Nanobody recognition of a helical surface on a hemerythrin-like domain

A helical surface that mixes acidic side chains with aromatic and aliphatic ones poses a double problem. A binder has to cover the nonpolar groups while leaving the neighboring carboxylates and amides with either water or a hydrogen-bonding partner. Here the surface belongs to a hemerythrin-like domain-containing protein, and the binder is a nanobody with three variable loops, CDR1, CDR2 and CDR3. All structures and changes in binding described here are computed predictions, not measurements.

Target sequence: MAEVIWDNSLLIGVGLIDDQHKIWIDKFNKLASAVECRQGPYQISQTLSFLIDYTDLHFSTEEKHMAASSYHGLAAHKKKHDDLKDTLNELVRDYNEEGAYNALADHINNFLAKWLIDHIKQTDQKFGAFLREKKIEIKE

Starting nanobody: QLQLVESGGGLVQAGGSMRLSCAASGSISKVIMGWHRQAPGKQRELVAAILYSNTLYDDSVKGRFTISRDNTKNTVYLQMNSLKVEDTAVYYCARAGFGGGFGFYWGQGTQVTVSS

Co-folded model of the target and the binder:
């Protein structure tokens, strides 16, 4: 079963966002564990909802600060955010309607874990570099 | 049971473009679909994958390749632009399972050859 282990290669260098990435990874790992342990449908749906809610909070935080700093990559970054949110909503719907936990496990192990790591390293780190280059400090 | 048939490969000059198609015999709307490639003497590697509206790409093809799909035609596409000699390989359409024992449904592959 996939588990995303935090290490310093995931840092973007912005304390607020790095803290949120750690929480986001924790929510992801809790979902992966719930599915691997075959927890009941209610518990899996609840854990998936917690991940979705935190994903929305985290993406909104990033988008807010990208807009405020006039980050040139906001539109492309937001599209990736919207695509993931759409995918998570489809997973919730399919799980609730069909109860297909084997398919959910497959999606977690073979897509979402890699997507999350790639997004942090290849997309969010570009925003961090932009802020450092422009000497912009972000606060809550 | 899922049958996958790739098409669109061939010879192309470096810097050129090519689009691969993969026709599936059943619904692909809720599964991970991907393109893999195997160059001579190398192991098969993931090139691109798609799940609902999300896509993933190997670093070597980011910005040059685009995976997409048409669920009404059960077809997956790989648009390859700015092709390089190192892109030469047999390209396989697959249900891209990174760890599932039943997730490895492969087509027979289509050859892409990029000449300098």

Residues are numbered sequentially along each chain, not by an antibody convention. In the starting model, the binder's Lys30 in CDR1 forms salt bridges with target Asp94 and Glu98, while CDR2 lies across target Thr87, Phe111 and Trp115. Each variant is compared with the parent sequence, meaning the best design up to that point.

The first variant changes Asn54 to Tyr in CDR2, and the predicted effect is negative. The asparagine sits against target Asp83, Leu84, Phe111 and Trp115, with hydrogen bonds to Thr87, Trp115 and the backbone of Asp83. The tyrosine variant cannot be placed reliably on the target, possibly because a phenol ring is too large for this enclosed spot. Asn54 stays.

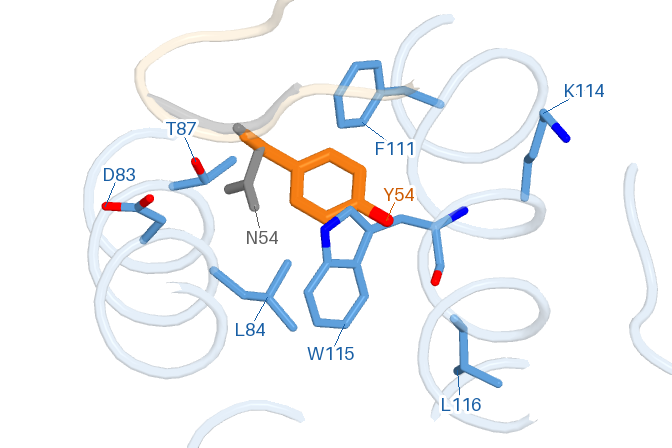
Asn54 to Tyr, laid onto the parent's pose near target Asp83, Thr87, Phe111 and Trp115, with the old side chain gray, the new one orange and target residues blue. Throughout, dashed lines are the polar contacts of just the one model drawn; a bond that most other predictions lack is treated as absent in the text.

With Ile32 to Val in CDR1, the nanobody is predicted to bind much more tightly. Valine, shorter by a methylene group, keeps the isoleucine's contacts with target His107, Asn110 and Phe111 but no longer reaches Asp106. Elsewhere, the binder's Gly97 backbone gains a hydrogen bond to that aspartate, and its Leu46 and Phe102 meet target Lys114 and Met1, respectively, although its Asn54 stops resting against target Trp115. The smaller side chain may let CDR3 settle closer to the target. This variant becomes the parent sequence.

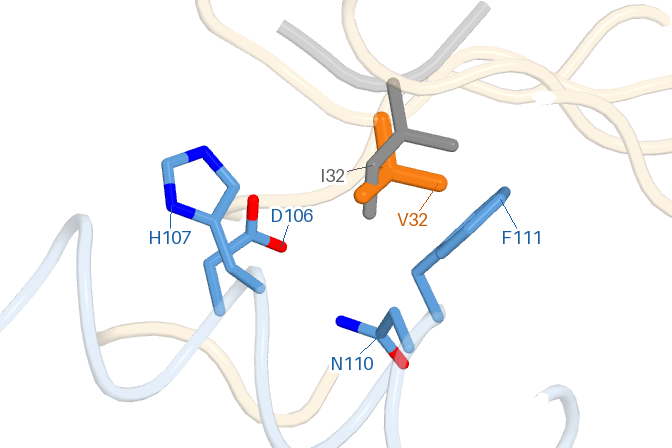
Ile32 to Val, beside target Asp106, His107, Asn110 and Phe111.

Changing Tyr52 to Arg in CDR2 is expected to reduce affinity sharply. The tyrosine lies against target Thr87, Glu90 and Leu91 and forms a hydrogen bond with Asp94. Arginine makes a salt bridge with that aspartate but gives up Leu91, and the binder's Val32 and Phe102 lose touch with target His107 and Met1. A complementary charge, which is costly to strip of water, apparently does not replace the ring's nonpolar fit. The parent keeps tyrosine.

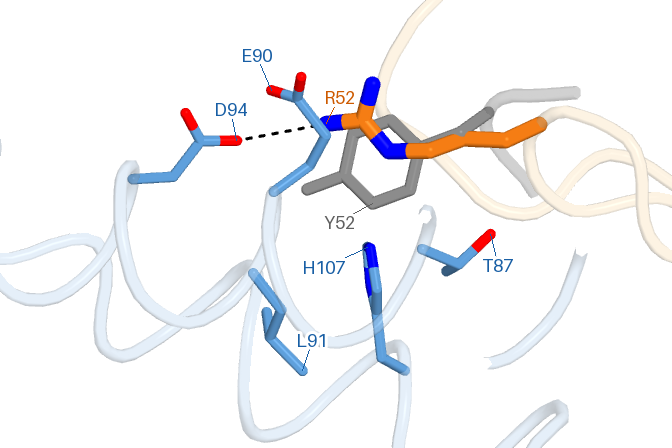
Tyr52 to Arg, with target Thr87, Glu90, Leu91 and Asp94.

The next variant combines Ile50 to Val, Tyr52 to Ser and Leu56 to Phe, all in CDR2, and the modelled interaction gets much weaker. In the parent, Ile50 only grazes target Phe111, whereas Tyr52 covers target Thr87, Glu90 and Leu91, and Leu56 lies against target Phe111, Lys114 and Trp115. No dependable binding geometry emerges for the variant. Loss of the tyrosine ring is a plausible cause, but the swaps cannot be judged separately, and none is kept.

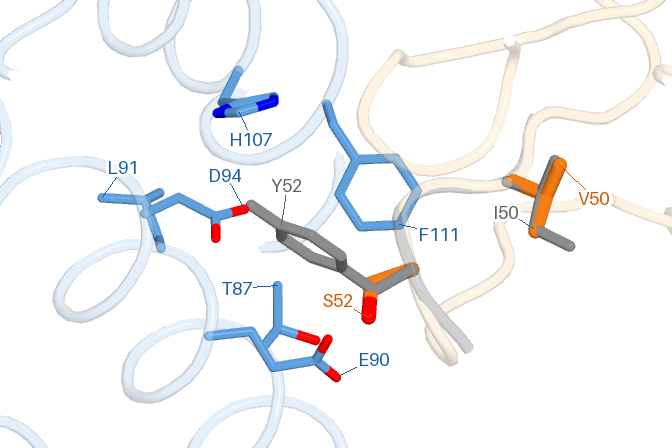
Tyr52 to Ser and Ile50 to Val, laid onto the parent's pose near target Thr87, Leu91, Asp94 and Phe111.

Together, Ala49 to Lys, Ile50 to Trp and Leu56 to Trp are predicted to impair binding severely. All three original CDR2 residues touch target Phe111, the isoleucine only lightly, and every replacement is larger. The variant's position on the target is uncertain, so crowding around that ring, or burial of the lysine's charge, is only an inference. The parent sequence stands.

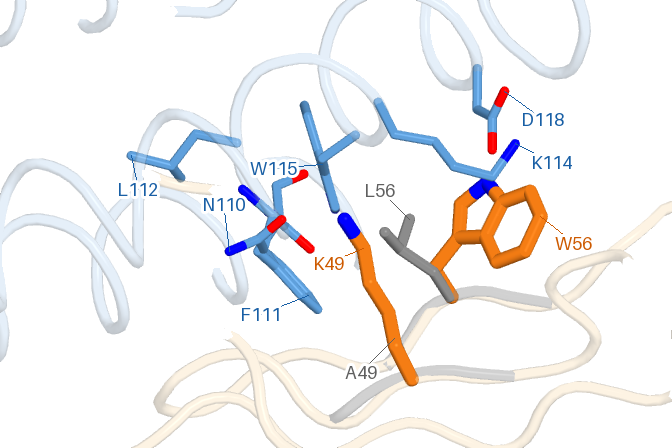
Leu56 to Trp and Ala49 to Lys, laid onto the parent's pose near target Phe111, Lys114, Trp115 and Asp118.

For Asn54 to Glu, the predicted effect is strongly negative. In the current parent, the asparagine touches target Asp83 and Phe111 and forms a hydrogen bond with Thr87, while the glutamate variant yields no trustworthy complex. A longer side chain carrying negative charge between an aspartate and a phenyl ring would probably suffer both repulsion and poor solvation. The swap is dropped.

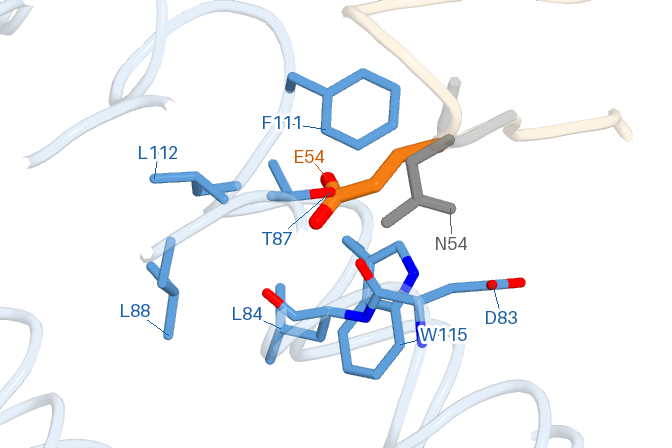
Asn54 to Glu, laid onto the parent's pose among target Asp83, Leu84, Thr87 and Phe111.

A variant carrying Tyr52 to Glu and Asn54 to Arg in CDR2, with Gly97 to Ser in CDR3, is predicted to bind far more weakly. It alters residues that form hydrogen bonds with target Asp94, Thr87 and Asp106, respectively, and its own contacts cannot be assigned with confidence. The glutamate would face target Glu90 and Asp94, and the arginine would need far more room than asparagine. Either could contribute, and none of the swaps goes forward.

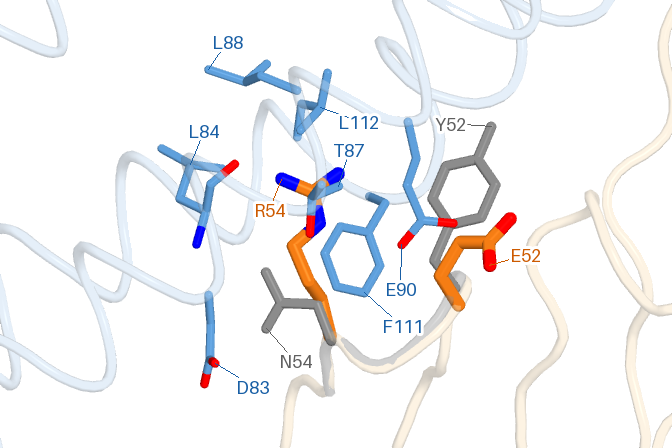
Asn54 to Arg and Tyr52 to Glu, laid onto the parent's pose near target Asp83, Thr87, Glu90 and Phe111.

Combining Tyr52 to Pro, Asn54 to Val and Leu56 to Asn is expected to reduce affinity greatly. The parent's residues span the target from Leu91 through Thr87 to Trp115, and without them the model finds no convincing arrangement. Proline removes the aromatic ring and constrains the backbone, valine branches close to the main chain, and asparagine puts an amide against nonpolar surface. Their separate effects are unknown, and the parent is retained.

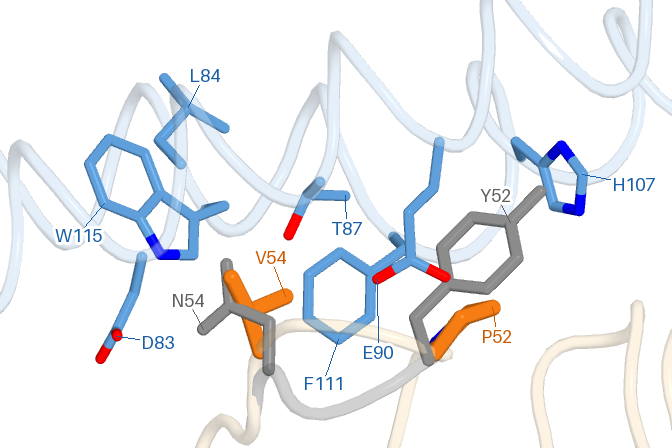
Tyr52 to Pro and Asn54 to Val, laid onto the parent's pose near target Asp83, Thr87, Glu90 and Phe111.

In CDR3, Phe102 to Gly is predicted to improve binding. The phenylalanine leans on target Met1 and Asn109, whereas the glycine forms a backbone hydrogen bond with target Asp106. Glycine permits turns that other residues resist, which may help the loop present its main chain to the carboxylate. The swap is carried into the parent sequence.

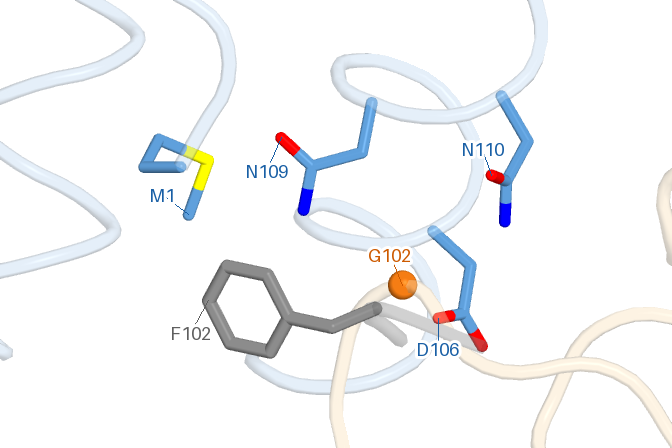
Phe102 to Gly, with target Met1, Asp106, Asn109 and Asn110.

With Phe104 to Asp in the same loop, the modelled interaction gets much weaker. The phenyl ring rests against target Asn110, while the aspartate makes no lasting contact with the target. The ring probably supplies a broad surface that a short, charged side chain cannot, and it remains in the parent.

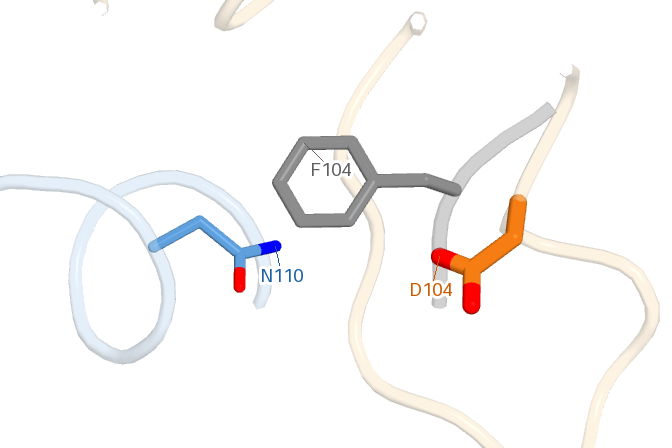
Phe104 to Asp, beside target Asn110.

Another variant joins Ser53 to Ala and Asn54 to Ala in CDR2 with Ala96 to Glu in CDR3, and it is expected to enhance affinity. The serine has no persistent contact, but its replacement touches target Asp83. The binder's Ala54 fits against target Leu84, Thr87 and Phe111, and both new alanines form backbone hydrogen bonds with the threonine, which thus keeps a polar partner without the asparagine. Where Ala96 simply touches target Asp106, Glu96 also reaches target His107, forming hydrogen bonds with its backbone and side chain and with Asn110.

The binder's Leu51 and Thr55 gain backbone hydrogen bonds to target Thr87 and Trp115, respectively, although its Val32 draws away from target His107 and Asn110. Smaller side chains may let CDR2 approach more closely while the glutamate anchors CDR3, but no single swap can take the credit. All three enter the parent sequence.

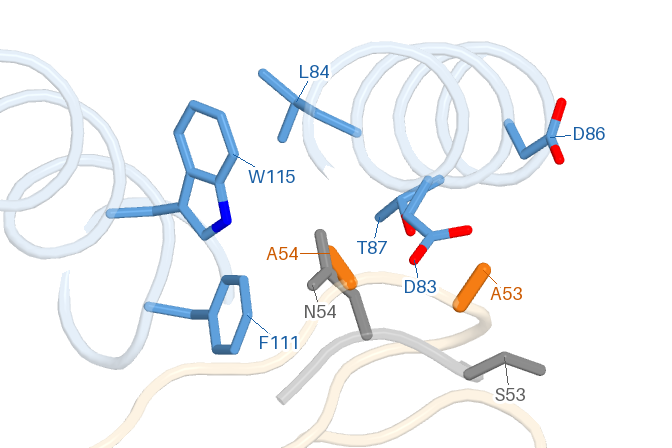
Asn54 to Ala and Ser53 to Ala, with target Asp83, Leu84, Thr87 and Phe111.

Swapping Phe104 to His has a strongly negative predicted effect. Histidine only brushes target Asn110, against which phenylalanine rests. The binder's Glu96 also loses its contact with target Asp106 and its hydrogen bonds to target His107, though the backbone of binder Phe98 gains one to that aspartate. Taken with the aspartate variant, this suggests that position 104 needs a large nonpolar ring, perhaps partly to support the shape of CDR3. Phenylalanine is kept.

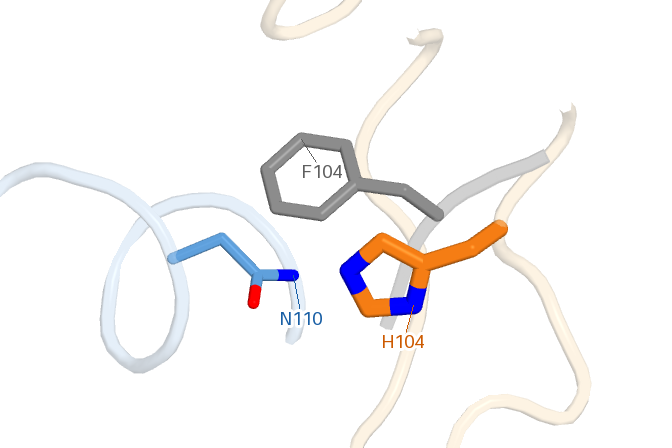
Phe104 to His, beside target Asn110.

The combination of Leu56 to Tyr, Gly102 to Ser and Phe104 to Thr is predicted to bind much more weakly. Tyrosine preserves the leucine's contacts with target Phe111, Lys114 and Asp118 but loses Trp115. Serine lacks the glycine's backbone hydrogen bond to target Asp106, and threonine does not hold the contact with target Asn110. In the framework, the binder's Lys62 gains a salt bridge with target Asp118, while its Asp59 comes near that same negative charge. The damage may come from either loop or both, and the parent is unchanged.

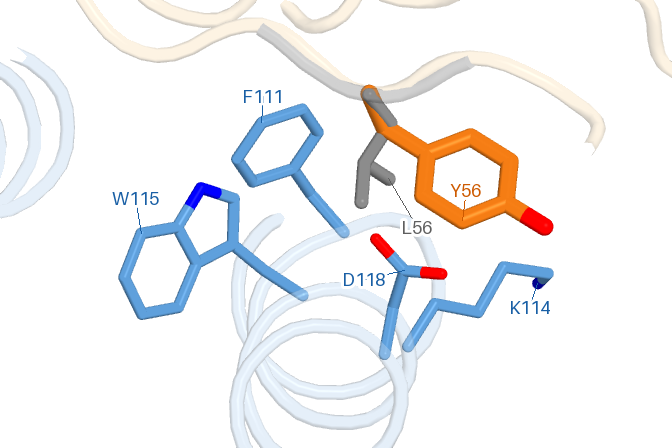
Leu56 to Tyr, with target Phe111, Lys114, Trp115 and Asp118.

Changing Glu96 to Tyr is predicted to impair binding. Tyrosine lies against target Asn110 but does not reproduce the glutamate's hydrogen bonds to it or to His107. Backbone hydrogen bonds also disappear between the binder's Gly101 and Gly102 and target Asp106, and between its Gly103 and target Asn110. The glutamate, which stays, may help position the glycine-rich loop, or the bulky ring may displace it.

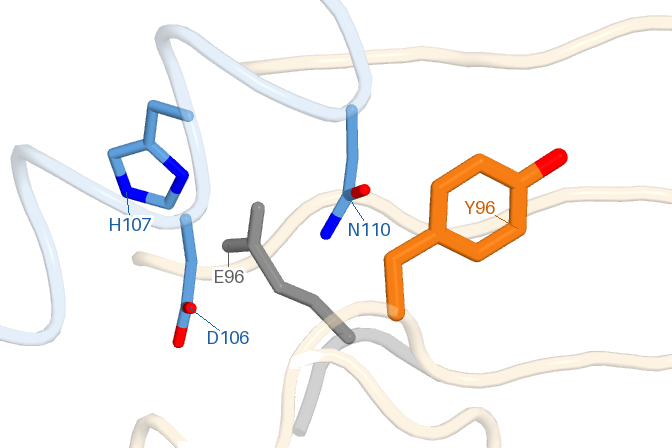
Glu96 to Tyr, with target Asp106, His107 and Asn110.

When Tyr52 to Pro is made alone, the modelled interaction gets far weaker. Proline has neither the flat ring that covers target Thr87, Glu90 and Leu91 nor a hydroxyl for Asp94, and the variant has no well-defined placement on the target. Distortion of CDR2 may add to the loss. Tyrosine is retained.

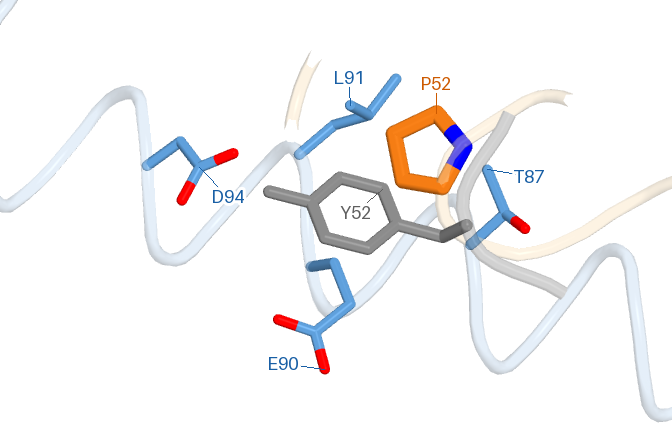
Tyr52 to Pro, laid onto the parent's pose near target Thr87, Glu90, Leu91 and Asp94.

The best design overall carries Ile32 to Val, Ser53 to Ala, Asn54 to Ala, Ala96 to Glu and Phe102 to Gly. It is predicted to bind much more tightly than the starting nanobody, and its interface is modelled with confidence.

Final nanobody: QLQLVESGGGLVQAGGSMRLSCAASGSISKVVMGWHRQAPGKQRELVAAILYAATLYDDSVKGRFTISRDNTKNTVYLQMNSLKVEDTAVYYCAREGFGGGGGFYWGQGTQVTVSS

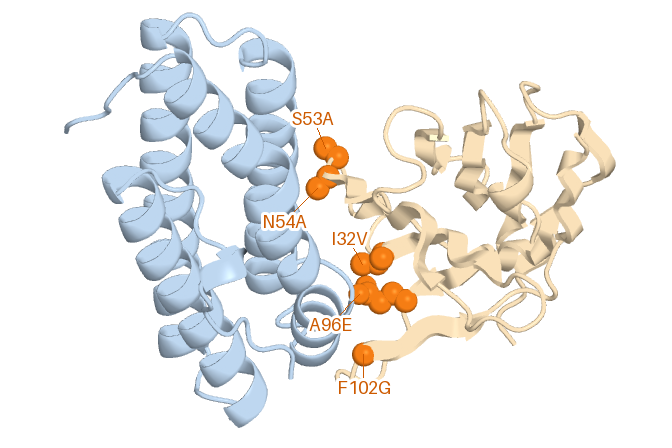
The whole final complex, with the target pale blue, the binder pale orange and the side chains that differ from the start as orange spheres.

Against this target, the predictions favor a binder whose CDR2 covers the nonpolar surface with small and medium aliphatic side chains. The binder's Ala49, Leu51, Ala54 and Leu56 surround target Phe111, joined from CDR1 by position 32, where valine is strongly preferred to isoleucine. Position 52 is best served by tyrosine, with its ring against target Leu91 and a hydrogen bond to target Asp94. Alanines at 53 and 54, favored as part of a combination, accompany backbone hydrogen bonds to target Thr87. The binder's Lys30 pairs with target Asp94 and Glu98, though no variant tests its importance.

In CDR3, the predictions favor glutamate at 96 to engage target His107 and Asn110, glycine at 102 within a flexible stretch that offers its backbone to target Asp106, and phenylalanine at 104 against target Asn110. They argue against bulky or acidic residues at 54, smaller polar residues at 104 and, less certainly, added bulk around target Phe111. Acidic as the site is, they also disfavor trading the ring of the binder's Tyr52 for a salt bridge.